User: A tryptophan sits among the leucines and alanines on the helical face of this target, a winged helix-turn-helix domain-containing protein from Streptomyces.

The target sequence is: MTEFRGKPAYRQLADYLRERIKSGEIPNGAPLPSAAELMNQFEVSSTVVKNGISVLRAEGFVVGHQGKAVYAQNPPLTPLPEWAPPVIDAAHALAGLVEEIAEGHPVEPSKARDALTAWHAVSEQLPESLLTARRQAVTED

The starting 66-residue minibinder is: DDIFDFFAFLFEITQQMVKVLKRYQKREEDPGDSGFDKTARADAKALIKRIREFFKDYREAAEKRQ

Folding the sequences together gives this model.
Amino acid sequence: MTEFRGKPAYRQLADYLRERIKSGEIPNGAPLPSAAELMNQFEVSSTVVKNGISVLRAEGFVVGHQGKAVYAQNPPLTPLPEWAPPVIDAAHALAGLVEEIAEGHPVEPSKARDALTAWHAVSEQLPESLLTARRQAVTED
Amino acid sequence: DDIFDFFAFLFEITQQMVKVLKRYQKREEDPGDSGFDKTARADAKALIKRIREFFKDYREAAEKRQ
Repeated sequence: MTEFRGKPAYRQLADYLRERIKSGEIPNGAPLPSAAELMNQFEVSSTVVKNGISVLRAEGFVVGHQGKAVYAQNPPLTPLPEWAPPVIDAAHALAGLVEEIAEGHPVEPSKARDALTAWHAVSEQLPESLLTARRQAVTED
Repeated sequence: DDIFDFFAFLFEITQQMVKVLKRYQKREEDPGDSGFDKTARADAKALIKRIREFFKDYREAAEKRQ
């Protein structure tokens, strides 16, 4: 086993497991190795394992408590902020209209206009940090 | 934050949808311009498939979380 150096061991363990969950090496819904297995495999303390799993749980990459089976989640599960459902709904409405166009079906201009207006209204309510990412994406386009 | 990255990616794809709809509106306002050709429709279908997979996976995860 490679020793963890240069940053806390629990963070290195969390990084290692996160990458394996994201790659699918630990499939979505599959159990992670037990705490004892992780301690033995990586030659780390139970405290290191507990802290590493806590990082993954906070990020939504695992569900369950240490001491019981802990399962991989990909994509990660996180609670939705209150601004998220209207954004998803507006995007889904736009997707429906694009689907009609892709199928060769005419889309009434008023429906397209209303959906675009609703999206712009919803996008004005996004948090500032997401709006910053949006401004940068538009500029680069 | 992982949810932040997810919505930033969704926003990028939604901007592509907005561009498609605006191009469609312009062609409807100028009847001398033909609608989407076969290739443009295929590109829209590919975009929709990616978006459907994201919404499907998201919806399933949200249901299991409740």

How does the binder meet that face?

Model: That tryptophan, target Trp119, touches Phe11 and Thr14 on the binder's first helix, while the second helix runs along the target from Ala102 to Leu77. All structures and mutation effects here are computed, not measured. Each variant is compared with the template, the best design so far.

User: True or false: the K22E, K45Y variant binds less tightly than the starting template.

Model: False; predicted binding is roughly equal. Tyr45 keeps the lysine's contact with target Ala102 and adds a hydrogen bond to its backbone, while Glu22 only grazes target Leu116. The new bond brings no evident benefit, and the template stays.

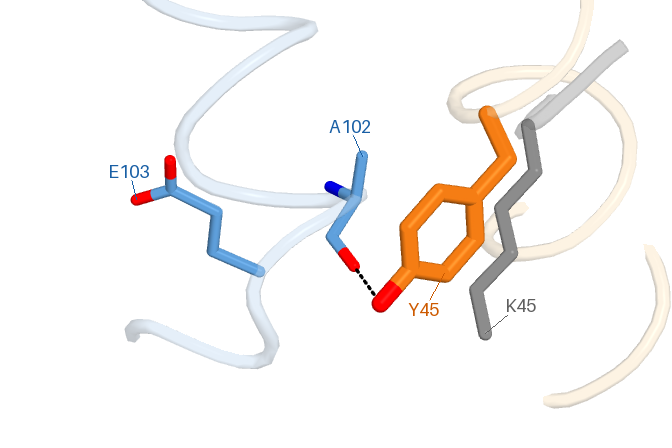
K45Y near target Ala102 and Glu103, with the old binder laid onto the new pose, the old side chain gray, the new orange and target residues blue. The close-ups each come from a single predicted structure, whose polar contacts are dashed; some don't hold up in repeat predictions, and the text doesn't count them.

User: Is D2W with L21Y worth making?

Model: Probably not; binding is predicted to fall. Binder Leu21 rests on target Leu97 and Leu116. Tyrosine keeps Leu116 but trades Leu97 for Val107 and Ala112, suggesting the ring fits this aliphatic patch poorly. Trp2 only brushes the target, though it could share the blame.

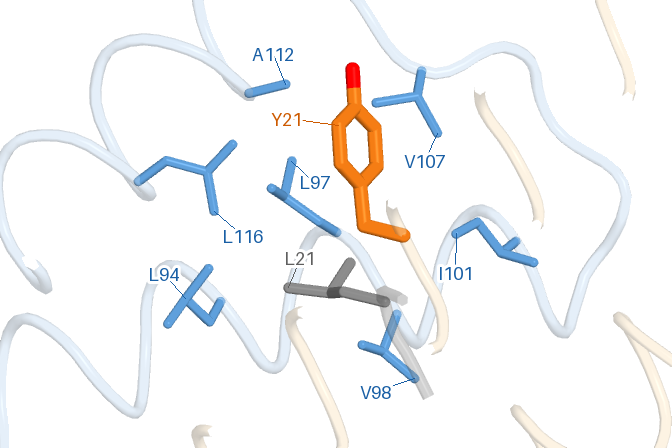
L21Y among target Leu97, Val107, Ala112 and Leu116.

User: Are D2H, I3Q, L10M and K45H together a gain or a loss?

Model: Seemingly neither; the prediction is a wash. Gln3 keeps target Pro81 and hydrogen-bonds to the Pro79 backbone, while Met10 moves from target Ala91 to Ile88. His45 still touches target Ala102, and His2 makes no lasting contact. None is kept.

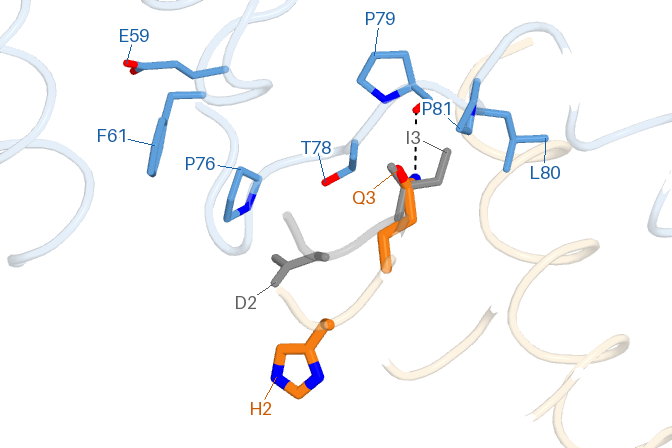
I3Q and D2H near target Pro76, Pro79 and Pro81.

User: True or false: the G35P, I51Y variant binds less tightly than the template.

Model: False; it is predicted to bind more tightly, and both mutations are kept. Ile51, on the second helix, hardly reaches target Ala95. Tyrosine lies against Ala95 and His92 and hydrogen-bonds to the histidine, a plausible source of the gain. Pro35 has no steady contact but may help by stiffening the binder's loop.

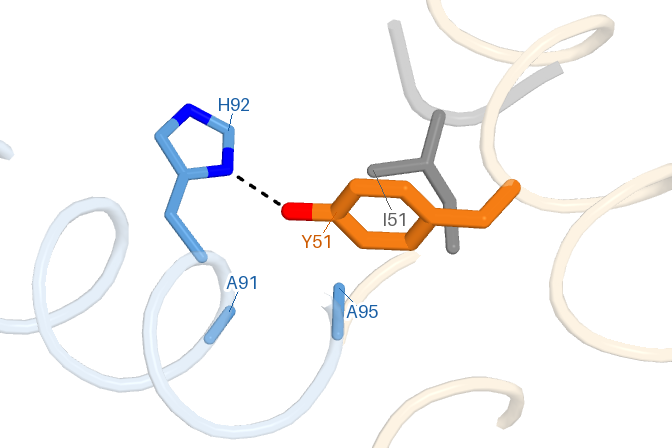
I51Y beside target Ala91, His92 and Ala95.

User: Would K45P with Q66E be worth it?

Model: Probably not; weaker binding is expected. Pro45 still touches target Ala102, and the binder's last residue stays free either way, so contacts don't explain the drop. Proline lacks a backbone NH and may disturb the second helix.

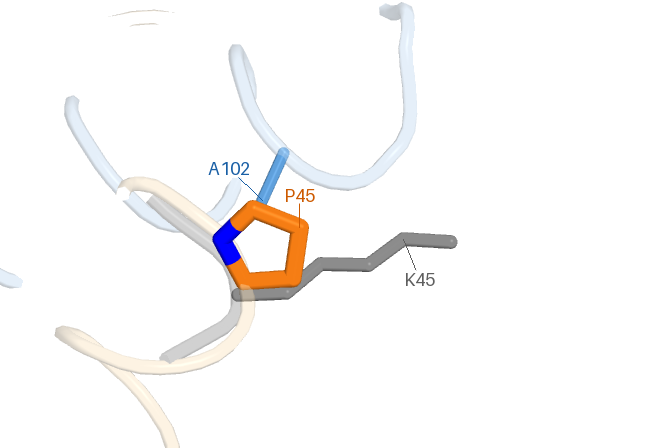
K45P beside target Ala102.

User: Gain or loss for E28K with A44L?

Model: Apparently neither, with predicted binding about level. Leu44 adds target Val98 to the alanine's contacts with Ile101 and Ala102, while Lys28 gives up the glutamate's contact with target Pro109. These may cancel, or both matter little. The template is unchanged.

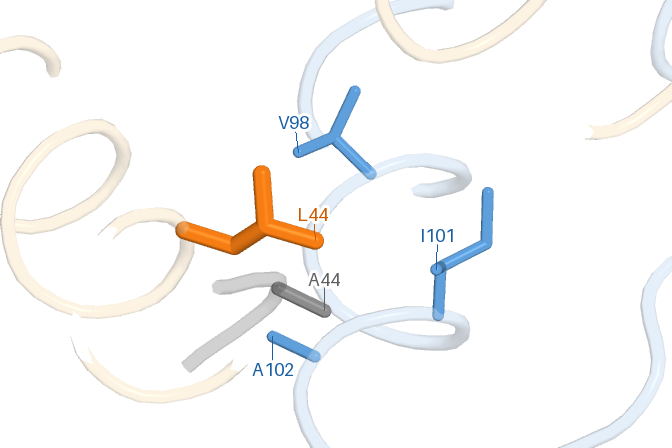
A44L against target Val98, Ile101 and Ala102.

User: True or false: combining F7M, M17L, E28Q and Y58W weakens binding.

Model: False; tighter binding is predicted, and all four join the template. Flexible Met7 keeps the phenylalanine's contacts with target Trp83, Ala84, Val87 and Leu130, releasing Leu80 and Ile88. Leu17, like the methionine, covers target Leu94, Ala95 and Val98. Gln28 exchanges target Pro109 for a hydrogen bond to the Val107 backbone. Trp58 reaches target Leu77, whereas this template's Tyr58 has no steady partner. No single mutation can be credited.

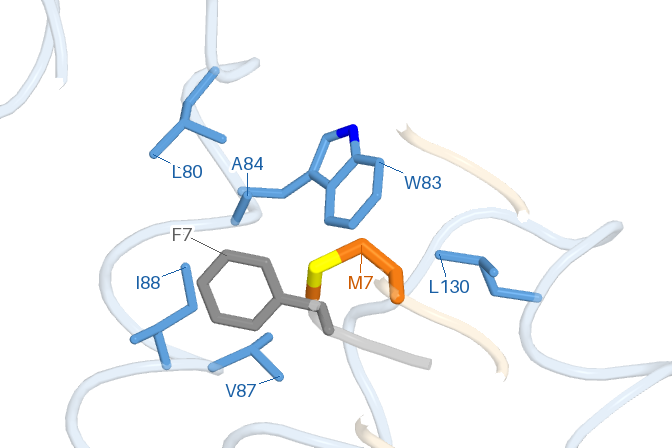
F7M among target Trp83, Ala84, Val87 and Leu130.

User: Is T14Y with I48H worth trying?

Model: Probably not; predicted binding falls sharply, and no reliable bound arrangement emerges. In the template, Thr14 fits against target Ala91 and Trp119, and Ile48 against target Ala95, Val98 and Glu99. Tyrosine may be too bulky for the first spot, or histidine too polar for the second.

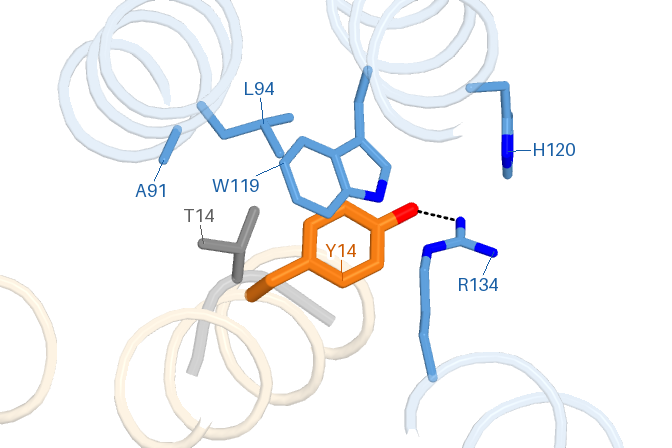
T14Y near target Ala91, Leu94 and Trp119.

User: Do A40L and A61F amount to a gain or a loss?

Model: Seemingly a gain in predicted binding, so both are carried forward. Neither alanine holds a contact. Phe61, late in the second helix, now rests on target Leu80, and Leu40 skims target Ile101. Binder Arg41 also gains a hydrogen bond to the target's Glu103 backbone. Covering more hydrophobic surface at the edges may be what helps.

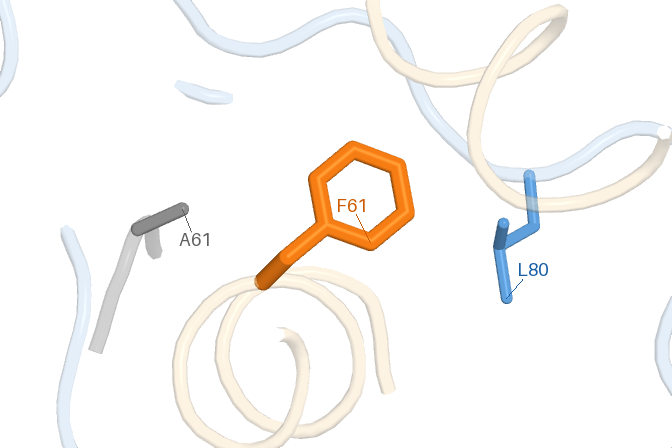
A61F beside target Leu80, with the old binder laid onto the new pose.

User: True or false: the E12D, T14I variant binds less tightly than the template.

Model: True, as modelled. Ile14 touches target Ala91 and Trp119 just as threonine does, and Asp12 loses a faint contact with target Val138. However, binder residues 3, 6 and 7 each lose a contact, so the larger isoleucine may be nudging the first helix.

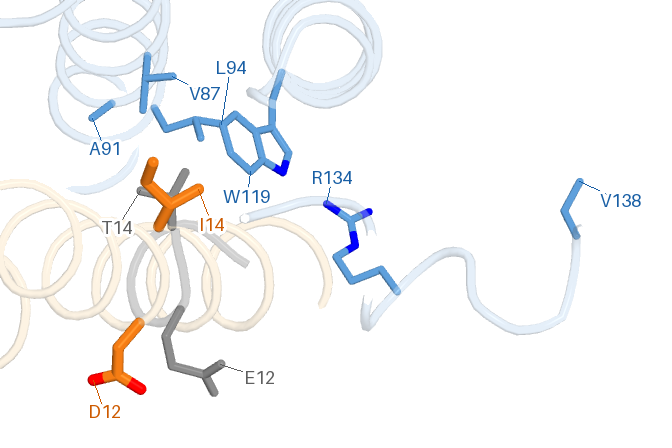
T14I and E12D near target Ala91, Trp119 and Val138.

User: Is there a case for Q28G with R41N?

Model: Probably not; a loss is predicted. Gly28 has no side chain to bond with the target's Val107 backbone. Arg41 hydrogen-bonds to the backbone of target Ala102 and Glu103, which the shorter asparagine fails to do. Losing these polar anchors likely loosens this end of the interface.

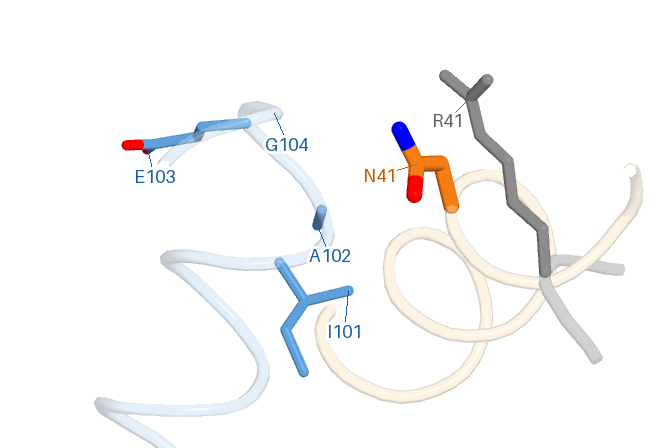
R41N near target Ile101, Ala102, Glu103 and Gly104.

User: Is F4M with R52K a gain or a loss?

Model: Seemingly a wash in the predictions, so neither is kept. Met4 stays on target Leu130, exchanging Ala133 for Trp83 and Ser129. Lys52 preserves the arginine's salt bridge with target Glu99. Each retains the chemistry its position appears to use.

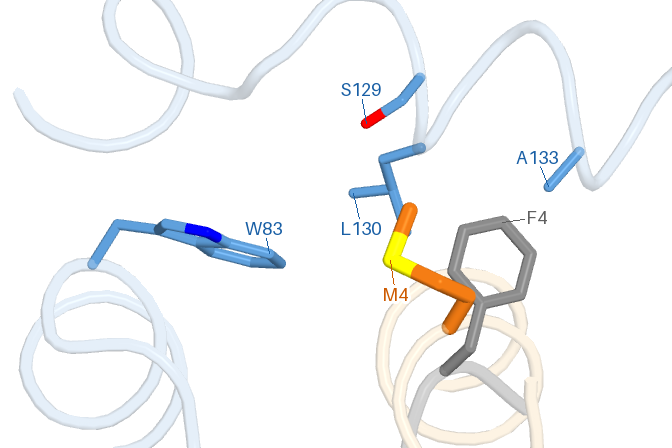
F4M among target Trp83, Ser129, Leu130 and Ala133.

User: True or false: L10F, F11M, F36L and A44K together loosen binding.

Model: True, according to the prediction. Phe10 adds target Trp119 to Ile88 and Ala91, but Met11 loses the ring's contact with target Arg134, and binder Met7 slips off target Ala84 and Val87. Lys44 keeps the alanine's partners, and residue 36 stays clear of the target. Disturbed packing along the first helix is a possible cause.

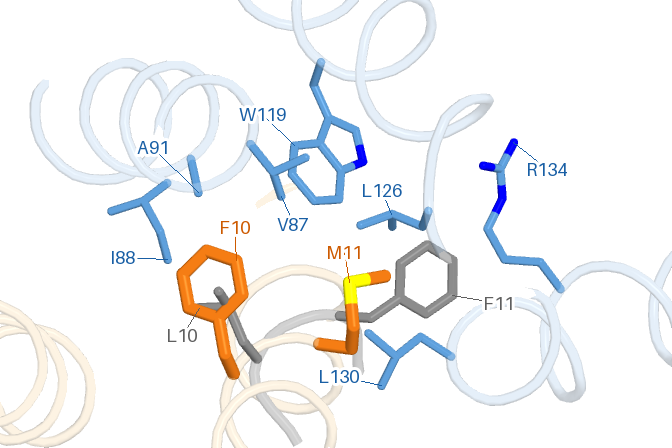
F11M and L10F near target Ile88, Trp119, Leu126 and Arg134.

User: Would F36D with Y51F pay off?

Model: Probably not; binding is expected to weaken. Phe51 still lies on target His92 and Ala95 and adds Ala91, but it loses the tyrosine's hydrogen bonds to the His92 side chain and backbone. That suggests the hydroxyl matters, although Asp36, away from the target, could also unsettle the binder's loop.

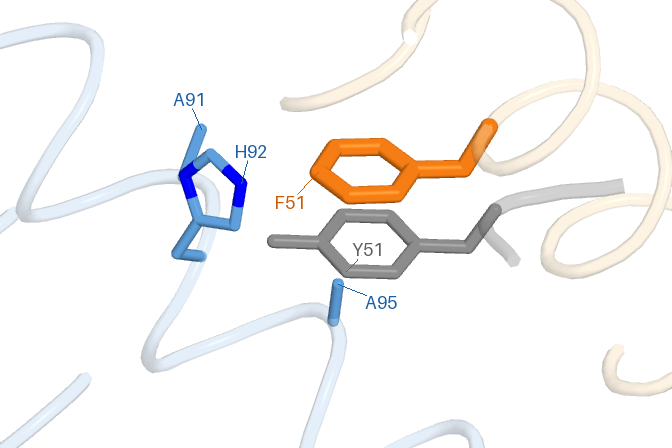
Y51F beside target Ala91, His92 and Ala95.

User: Which way does A8V with A44L go?

Model: Seemingly toward a loss in predicted binding. Val8 presses more fully on target Leu130, and this time Leu44 touches only the alanine's partners, target Ile101 and Ala102. Binder Phe6, Arg41 and Lys64 each lose a contact. Since A44L also appears in a neutral variant, Val8 may be responsible, but the templates differ too.

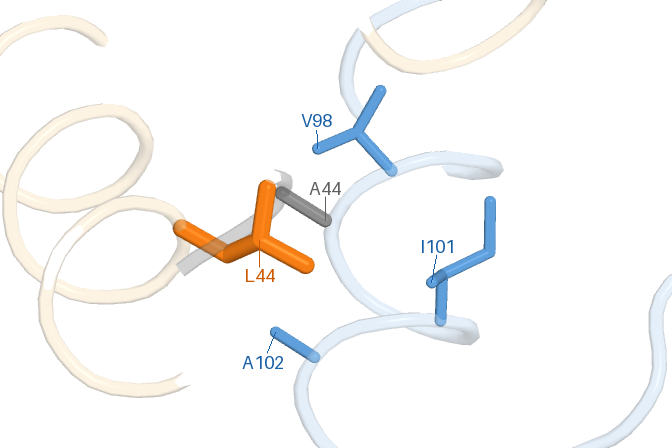
A44L near target Val98, Ile101 and Ala102.

User: True or false: the F6A, A44P variant binds less tightly than the template.

Model: True; the computed binding is weaker. Ala6 cannot reach target Ile88 as phenylalanine does. Pro44 loses target Ile101, and nearby binder Arg41 loses its hydrogen bond to target Ala102. Both lost hydrophobic contact and a distorted helix are plausible causes.

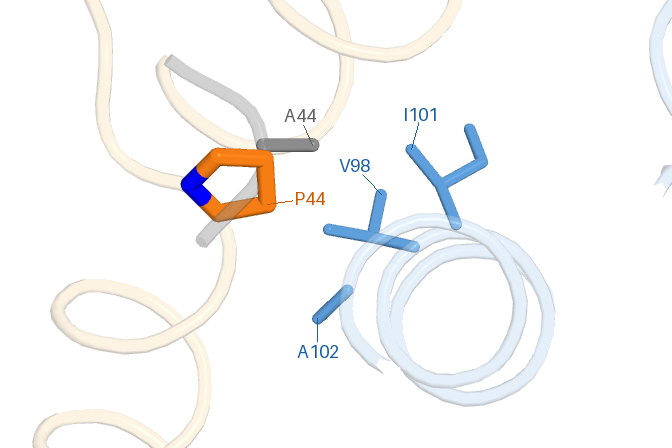
A44P near target Val98, Ile101 and Ala102.

User: Is F6V with Q28Y worth it?

Model: Probably not; predicted binding drops. Valine at 6 also falls short of target Ile88. Tyr28 leans on target Pro109 but gives up the hydrogen bond to the Val107 backbone. Either loss could account for the result.

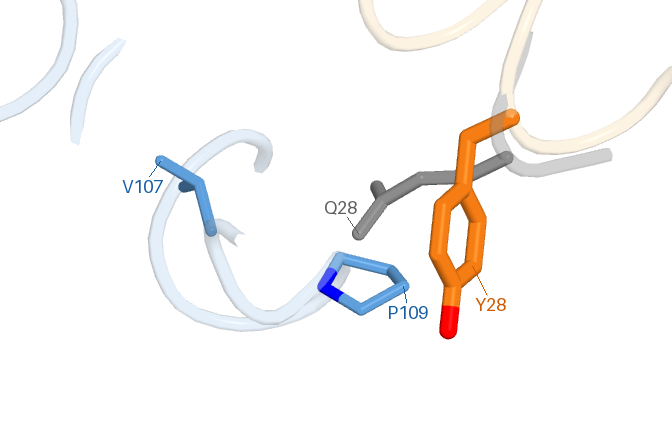
Q28Y near target Val107 and Pro109.

User: Which design is best overall?

Model: The template carrying F7M, M17L, E28Q, G35P, A40L, I51Y, Y58W and A61F, which is predicted to bind far better than the start, with a confidently modelled interface.

Its sequence is: DDIFDFMAFLFEITQQLVKVLKRYQKRQEDPGDSPFDKTLRADAKALIKRYREFFKDWREFAEKRQ

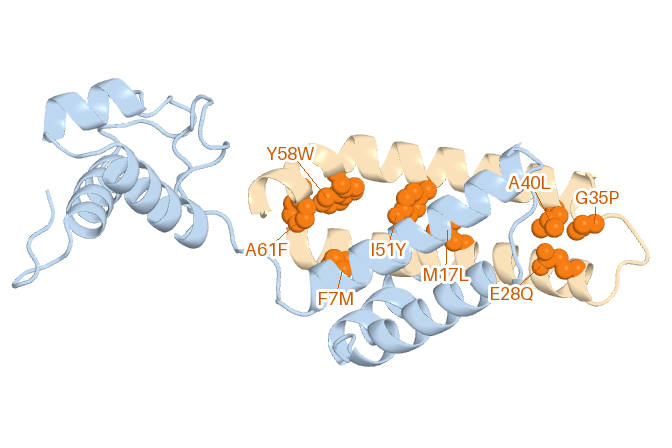
The final complex, with the target pale blue, the binder pale orange and side chains that differ from the start as orange spheres.

User: What does this target want from a binder?

Model: The predictions favor a closely fitted hydrophobic core, though every variant combines mutations, so individual preferences are inferences. On the binder's first helix, that means Phe6, Met7 and Leu10 around target Ile88, Phe11 and a small Thr14 against target Trp119, and leucines at 17 and 21 on the patch around target Leu94 and Leu116. On the second, Ile48 covers target Val98 and Phe61 reaches target Leu80.

Around that core, they favor well-placed polar groups: binder Tyr51 bonding to target His92, Tyr24 and Gln28 to the target's Val107 backbone, Arg41 to its Ala102 and Glu103 backbone, and a positive charge at 52 facing target Glu99.

They disfavor extra bulk at binder positions 14 and 21, small side chains at 6, proline within the second helix, and mutations that remove the hydrogen bonds at 28, 41 or 51.